# Shaping a minibinder for an AraC effector-binding domain

The target is an AraC effector-binding domain-containing protein from Bacteroidota, possibly just one domain of it. Its binding site combines helices, strands and loops, with aromatic and other nonpolar side chains lying among polar and charged ones.

Target sequence: MNANIEIKEIPTLELAFITQIGHEGLGNAYAKLIQWAAPKGLLKEDSKMATIYHDSFKITDPDKVRMSACLILNEKTEVSGEIGLTTIEKGKFIVGHFEIGIHEFEKSWTGLFIWMNENGYKKAERNPFEIYHNNFNEHPEKIAIVDFYIPIE

The starting binder has 71 residues and three helices, the first supplying most of the interface.

Starting design: GAREGETLEERMEREAAEIVVKYLYIQVPRIKNRSPEERERFRELVKEMREQVKDNPVMREVLDYILRELD

Structure prediction before any mutation:
């Protein structure tokens, strides 16, 4: 497990989102989100995408896991059609900064939850999420830079 | 700094596809234990994504690995 774990107060984030049930539609959701955002000038060099998890992968049928494909917004934005607005309200989070290969994501999430329990923190009844900071490079073992967020009380 | 001739929109589309490929990859252990019908539907999703990333050999290699694991 990566040692870069810290407790942070995170300010309120504003997000445009499309929610999918199961993994079959996730690609379509991201495609629609980007197609919506591009003509509005909402895609910028520092834009970040995020995935919010509404159900636990460990106990939920994969076909029934709800997740939101999100674009983090840096300006007031009106939405329409399938695109919704939501917020991640400011609060205290365990934040794990991971520089990992694609095959290490599940292990890293598991390790972060174990770390939470071992250090006496209690998960709040809000959704965990992740924010992506780079793409995959030329090789499957190349580092993905991602922050994992567990909300805590 | 765009990748050779890549617009910002093209970059964001590529990054979104990579997120999806990641999610498909991490589902493999769960899908292997599902019904043949569910595995075949997942295989078709993987093949569809493989077409979408035809210009990204790294992502295609991951998707080919997934297909082999589901055989």
């Amino acid at each position: 497990m990566n040692a870069n774990i810290e407790i942070k107060e995170i300010p309120t984030l504003e997000l445009a989102f499309i929610t999918q049930i199961g993994h079959e539609g996730l690609g379509n959701a991201y495609a629609k989100l980007i197609q919506w955002a591009a003509p509005k000038g909402l895609l910028k060099e520092d834009s970040k995408m995020a995935t919010i998890y509404h159900d636990s992968f460990k106990i939920t049928d994969p076909d029934k896991v709800r997740m939101s494909a999100c674009l983090i917004l840096n300006e007031k934005t009106e939405v329409s059609g399938e695109i919704g607005l939501t917020t991640i309200e400011k609060g205290k989070f365990i934040v794990g900064h991971f520089e990992i290969g694609i095959h290490e994501f599940e292990k890293s999430w598991t390790g972060l939850f174990i770390w939470m329990n071992e250090n006496g923190y209690k998960k709040a009844e809000r959704n965990p999420f992740e924010i992506y900071h780079n793409n995959f490079n030329e090789h499957p073992e190349k580092i993905a830079i991602v922050d994992f967020y567990i909300p805590i009380e | 700094g765009a990748r050779e001739g890549e617009t910002l929109e093209e970059r964001m589309e590529r990054e979104a596809a990579e997120i999806v490929v990641k999610y498909l990859y991490i589902q493999v252990p769960r899908i292997k234990n599902r019904s043949p019908e569910e595995r075949e539907r997942f295989r078709e999703l993987v093949k569809e994504m493989r077409e979408q990333v035809k210009d990204n050999p790294v992502m295609r290699e991951v998707l080919d690995y997934i297909l082999r694991e589901l055989d």

All structures and outcomes here reflect how a structure prediction model sees the interface, and none is a laboratory measurement. Each step makes one or more swaps in the binder and is compared with the incumbent, the best design so far.

## 1. Arg3→Ser + Leu8→Gln + Ile19→Phe

Arg3 has no steady partner, Leu8 rests on target Leu43, Lys44 and Glu45, and Ile19 sits against target Tyr30, Met49 and Tyr132. What happens when all three change?

Predicted affinity falls sharply, and no reliable pose emerges. Glutamine may weaken a nonpolar contact, or phenylalanine may crowd its neighbours, but the effects cannot be separated.

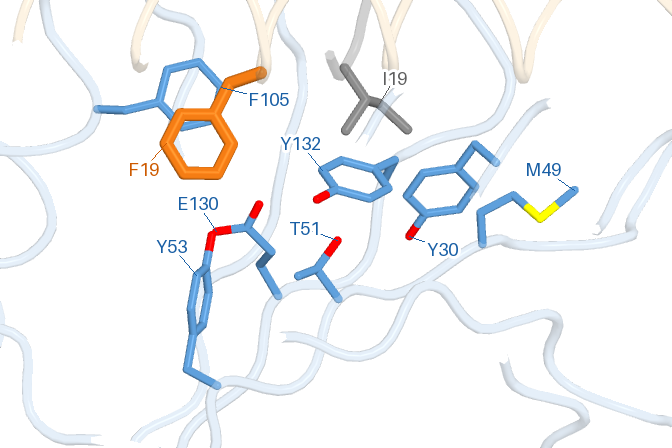
Ile19→Phe near target Tyr30, Met49 and Tyr132, with the old side chain gray, the new one orange and target residues blue. These views use one predicted model apiece and draw its polar contacts as dashes; the description keeps to bonds found in a majority of the models.

## 2. Arg30→Phe

Arg30 hydrogen-bonds to the backbone of target Phe57 and lies against Phe57 and Pro62. Would an aromatic ring suit this loop?

The swap is expected to hurt badly. The binder cannot be placed with confidence, perhaps because a rigid ring offers neither arginine's flexibility nor its hydrogen bond donors.

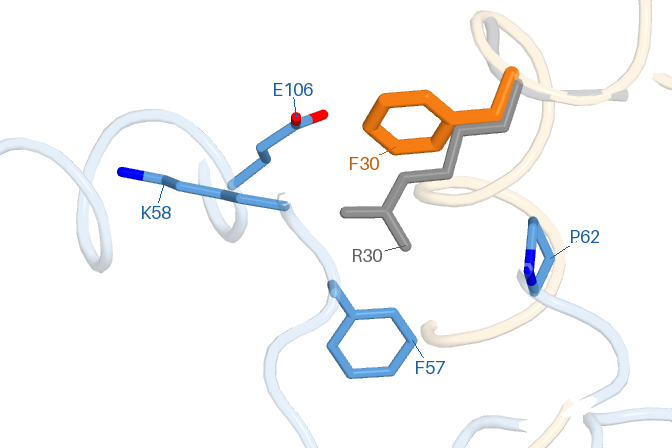
Arg30→Phe, laid onto the earlier design's pose, near target Phe57, Lys58 and Pro62.

## 3. Glu13→Gln

Glu13 leans on target Ile34. Does removing its charge while keeping its shape matter?

Predicted affinity rises, and this becomes the incumbent. Gln13 keeps Ile34, adds contact with target Ala31 and hydrogen-bonds to that residue's backbone. The likely reason is that an amide can donate to a backbone carbonyl, which a charged carboxylate cannot.

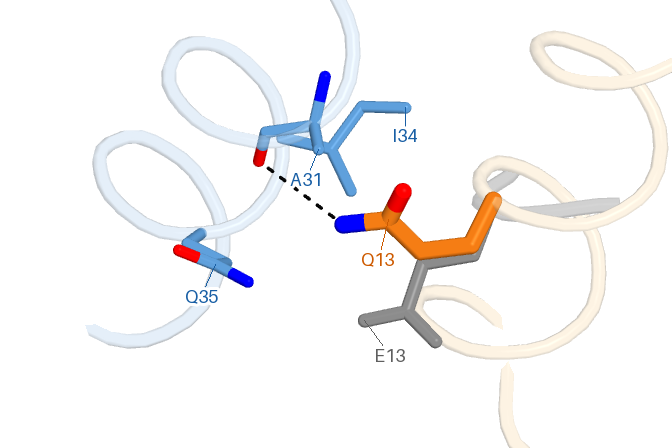
Glu13→Gln beside target Ala31, Ile34 and Gln35.

## 4. Glu18→Gly

Glu18 touches target Asn135 and Phe136 and hydrogen-bonds to the latter's backbone. What does deleting the side chain do?

The variant comes out ahead in the prediction and is carried forward. Gly18 only grazes the target, but binder Arg14 gains a backbone hydrogen bond to target Asn135, while binder Asn56 and Val58 reach target Asn137. Glycine usually destabilizes helices, yet here it may let the surfaces settle closer.

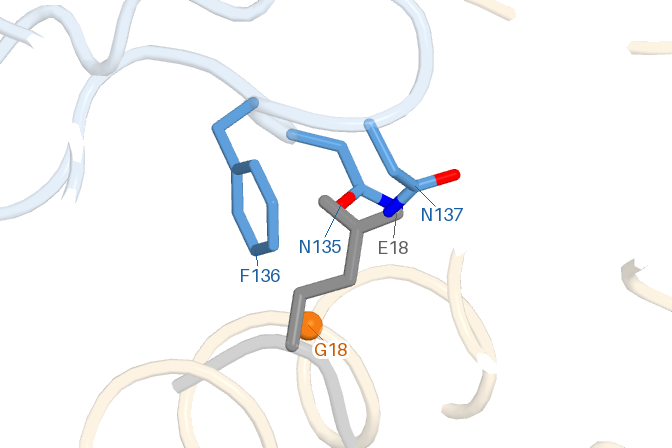
Glu18→Gly beside target Asn135, Phe136 and Asn137.

## 5. Ala16→Met

Ala16 faces target Tyr30 and Met49. Will a longer nonpolar side chain serve better?

Predicted affinity drops steeply, leaving no trustworthy pose. The helix probably lies too close to the target here to accommodate methionine.

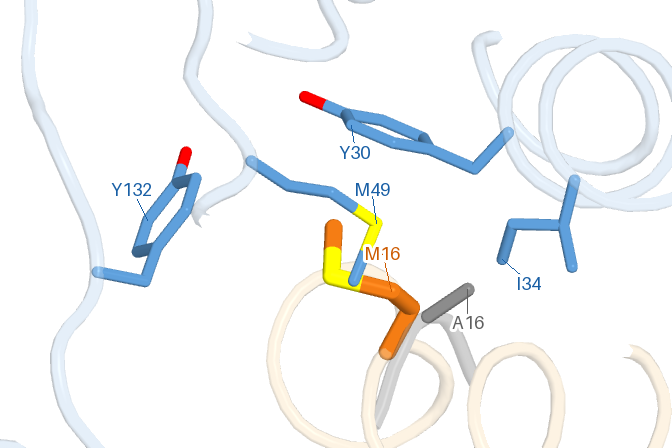
Ala16→Met, laid onto the earlier design's pose, near target Tyr30, Ile34 and Met49.

## 6. Ala2→Arg + Glu15→Leu + Leu45→Val

Ala2 makes no lasting contact, Glu15 touches target Asn135, and Leu45 meets target His23 and Glu24. How does this combination fare?

It is expected to help, and all three swaps join the incumbent. Arg2 forms a salt bridge with target Glu45, Leu15 adds target Met49, and Val45 keeps only His23. Binder Val20 and Leu24 also reach target Leu26. Charge pairing and added nonpolar contact are both plausible causes, so no single swap gets the credit.

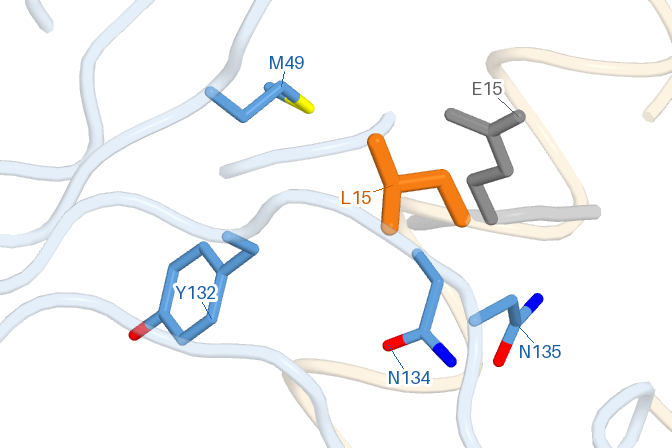
Glu15→Leu among target Met49, Tyr132, Asn134 and Asn135.

## 7. Leu8→Phe + Gln13→Leu + Gln52→His

Leu8 covers target Leu43, Lys44 and Glu45, Gln13 bonds to target Ala31, and Gln52 brushes target Gly27 and Asn28. Is a more hydrophobic first helix useful?

This design comes out behind in the prediction. Phe8 keeps the same partners, Leu13 still packs but loses the hydrogen bond, and His52 has no steady contact. Binder Arg2 also loses its salt bridge. The missing polar links may be responsible.

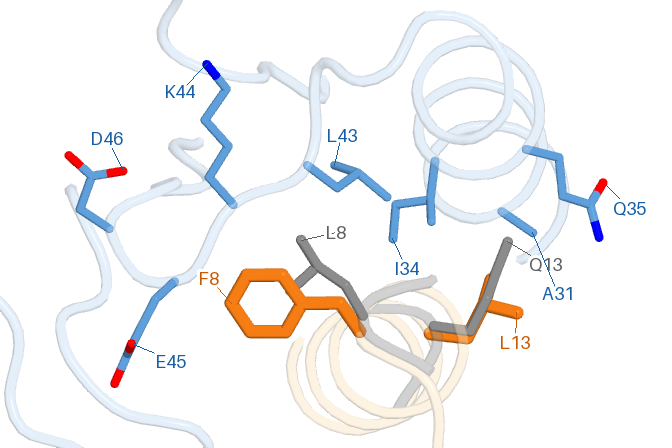
Leu8→Phe + Gln13→Leu near target Ala31, Ile34, Leu43, Lys44 and Glu45.

## 8. Phe42→Asn

Phe42, in the second helix, rests against target His23. Does that histidine prefer a polar partner?

Predicted affinity falls. Asn42 keeps the contact and even adds a hydrogen bond to His23, but binder Lys22 loses its bond to target Tyr132. The ring may have supported packing that a small amide cannot.

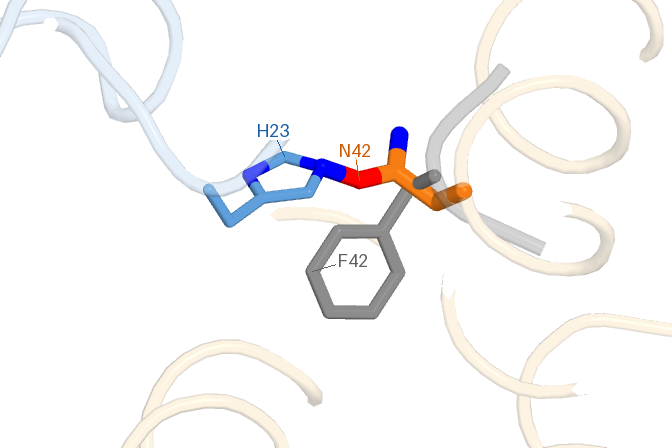
Phe42→Asn beside target His23.

## 9. Arg30→Gln

In the incumbent, Arg30 bonds to the backbones of target Phe57 and Thr60 and packs against Phe57 and Pro62. Can a neutral donor stand in?

The swap is expected to hurt. Gln30 bonds to the backbones of target Phe57 and Lys58 and keeps Pro62, but loses the Thr60 bond and the Phe57 packing. Hydrogen bonding alone seems insufficient without arginine's reach or charge.

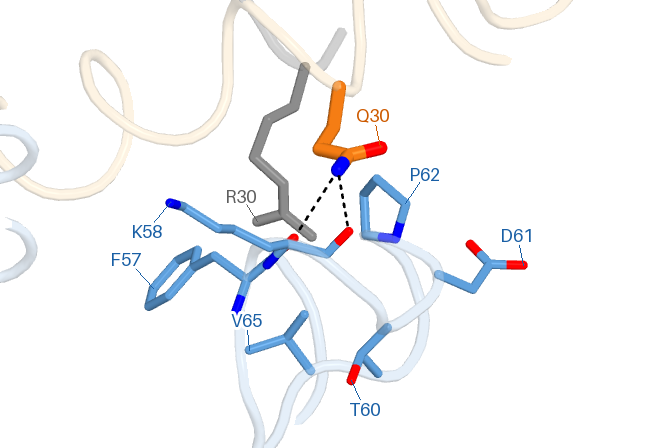
Arg30→Gln near target Phe57, Lys58, Thr60 and Pro62.

## 10. Arg2→Leu + Glu9→Ala + Val58→Phe

Arg2 pairs with target Glu45, Glu9 touches target Ala38, and Val58 meets target Asn137 and Lys142. What if all three swaps favor nonpolar side chains?

Predicted affinity holds about level, so the incumbent stays. Leu2 and Ala9 hardly reach the target, Phe58 trades Asn137 for Phe136, and binder Arg3 pairs with target Glu138. These positions may be tolerant, or gains may offset losses.

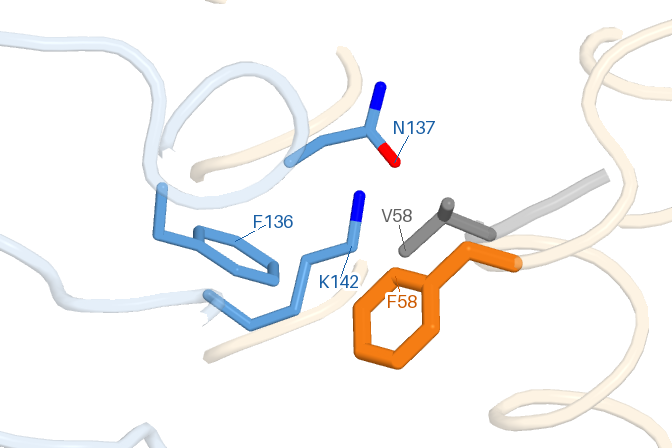
Val58→Phe near target Phe136, Asn137 and Lys142.

## 11. Leu15→His + Phe42→Glu + Val45→Ala

Leu15 contacts target Met49 and Asn135, while Phe42 and Val45 both meet target His23. How do polar or smaller replacements do?

The variant comes out far behind in the prediction. His15 keeps leucine's partners, but Glu42 and Ala45 lose hold of the target, and binder Gln13 leaves target Ala31. Uncovering His23 may contribute, though no swap is isolated.

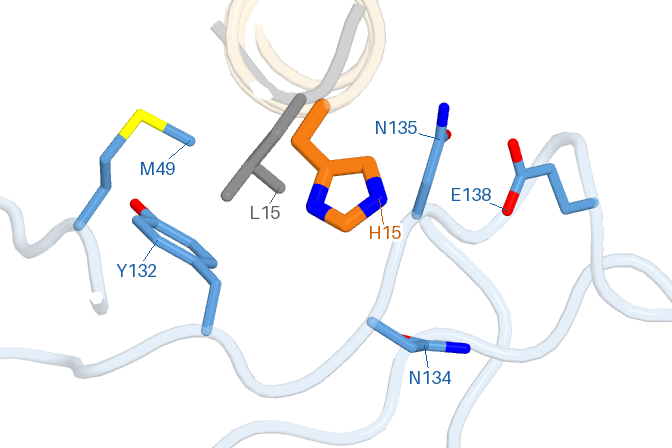
Leu15→His near target Met49, Tyr132 and Asn135.

## 12. Arg30→Leu

Arg30 both bonds to and packs against the target's Phe57 loop. Is packing alone enough?

Predicted affinity falls. Leu30 touches only Phe57 and makes no hydrogen bonds. Together with the phenylalanine and glutamine results, this suggests the loop favors length and hydrogen bond donors in one side chain.

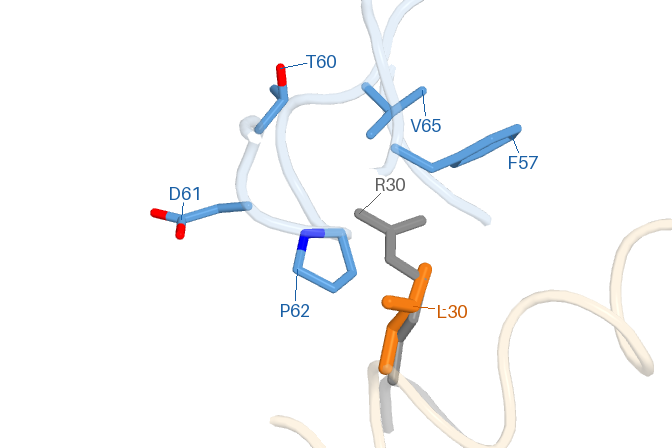
Arg30→Leu near target Phe57, Thr60 and Pro62.

## 13. Tyr23→Phe

Tyr23 nestles against target Leu26, Phe57 and Met67. Does its hydroxyl matter?

The prediction is essentially unchanged, and tyrosine stays. Phe23 keeps Phe57 and Met67 and meets target Thr51 and Tyr53 instead of Leu26. The hydroxyl's starting bond to Tyr53 is already absent in the incumbent, so the ring probably does the work.

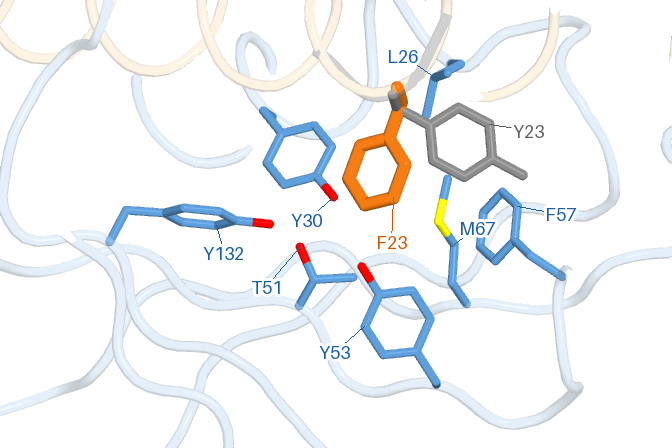
Tyr23→Phe among target Leu26, Thr51, Tyr53, Phe57 and Met67.

## 14. Leu15→Phe + Leu24→Phe + Arg30→Ala

Leu15 touches target Met49 and Asn135, Leu24 touches target Leu26, and Arg30 holds the target's Phe57 loop. What comes of adding two rings and trimming the arginine?

The set is expected to hurt greatly. Phe15 adds target Tyr132 and Asn134, Phe24 shifts to target His23, and Ala30 keeps only Pro62. Losing arginine's bonds is a likely factor, but the rings may share the cost.

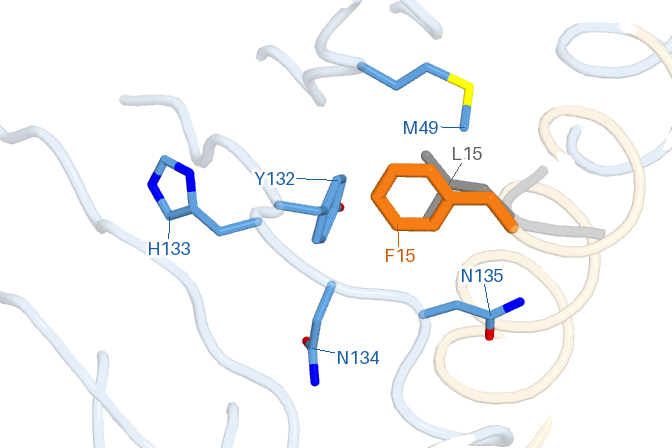
Leu15→Phe near target Met49, Tyr132, Asn134 and Asn135.

## 15. Leu8→Ile + Leu15→Phe + Ala16→Ile

Leu8 lies along target Leu43 to Glu45, Leu15 against target Met49 and Asn135, and Ala16 against target Tyr30. How does reshaping these nonpolar contacts turn out?

Predicted affinity falls a long way. Ile8 keeps its partners, Phe15 spreads to target Tyr132, Asn134 and Phe136, and Ile16 adds target Gly27, Ala31 and Met49. Binder Val20, however, loses target Leu26 and Gly27. Extra bulk may wedge the helix out of place, consistent with Ala16→Met.

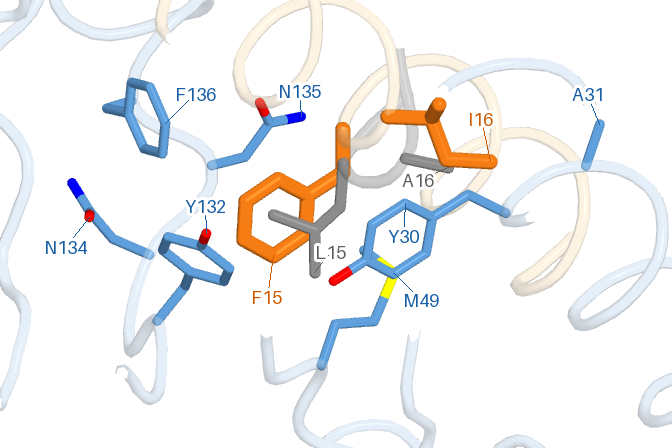
Leu15→Phe + Ala16→Ile near target Tyr30, Ala31, Met49, Tyr132 and Asn135.

## 16. Leu15→Phe

Leu15 bridges target Met49 and Asn135. What does phenylalanine do on its own?

It comes out behind in the prediction, by less than either combination containing it. Phe15 touches target Tyr132, Asn134 and Asn135 but not Met49. Because those combinations keep Met49, a ring that fits less well than leucine is a likelier explanation than that lost contact alone.

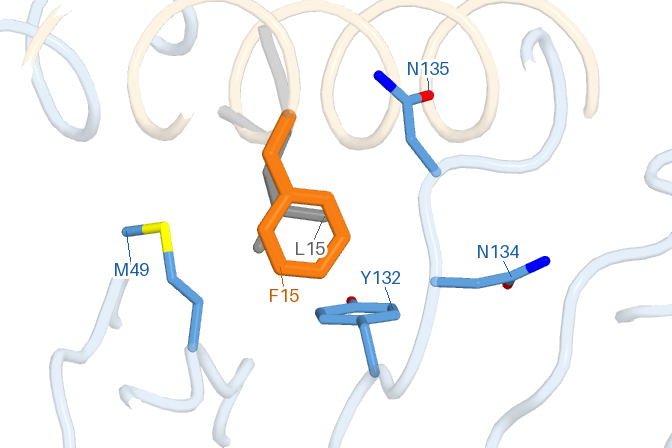
Leu15→Phe among target Met49, Tyr132, Asn134 and Asn135.

## The resulting design

The best design is the incumbent from step 6, carrying Ala2→Arg + Glu13→Gln + Glu15→Leu + Glu18→Gly + Leu45→Val. It comes out far ahead of the start in the prediction, with a confidently modelled interface.

Final design: GRREGETLEERMQRLAAGIVVKYLYIQVPRIKNRSPEERERFREVVKEMREQVKDNPVMREVLDYILRELD

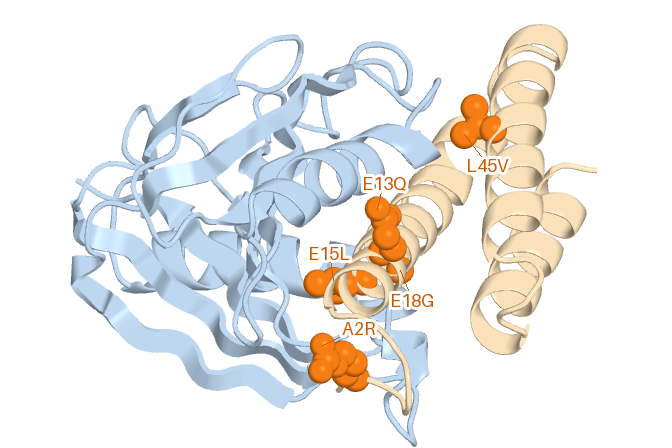
The final complex, with the target pale blue, the binder pale orange and side chains that differ from the start as orange spheres.

## What this target wants

The predictions favor a close-fitting first helix, with binder Leu8, Met12, Leu15, Ile19 and Val20 covering the target's nonpolar surface from Leu43 and Met49 to Tyr30 and Leu26. Binder position 23 accepts either tyrosine or phenylalanine, while positions 16 and 18 do best with tiny side chains. In the second helix, Phe42 is preferred against target His23.

Among the binder's polar residues, the predictions favor glutamine at 13 and arginine at 30, both bonding to target backbone. Binder Lys22 also links target Glu130 and Tyr132, although no step tests it.

The predictions argue against bulk at binder position 16, a ring at 15, a small polar residue at 42 and every replacement tried for Arg30. An added contact or hydrogen bond seems worthwhile only if the surrounding fit survives.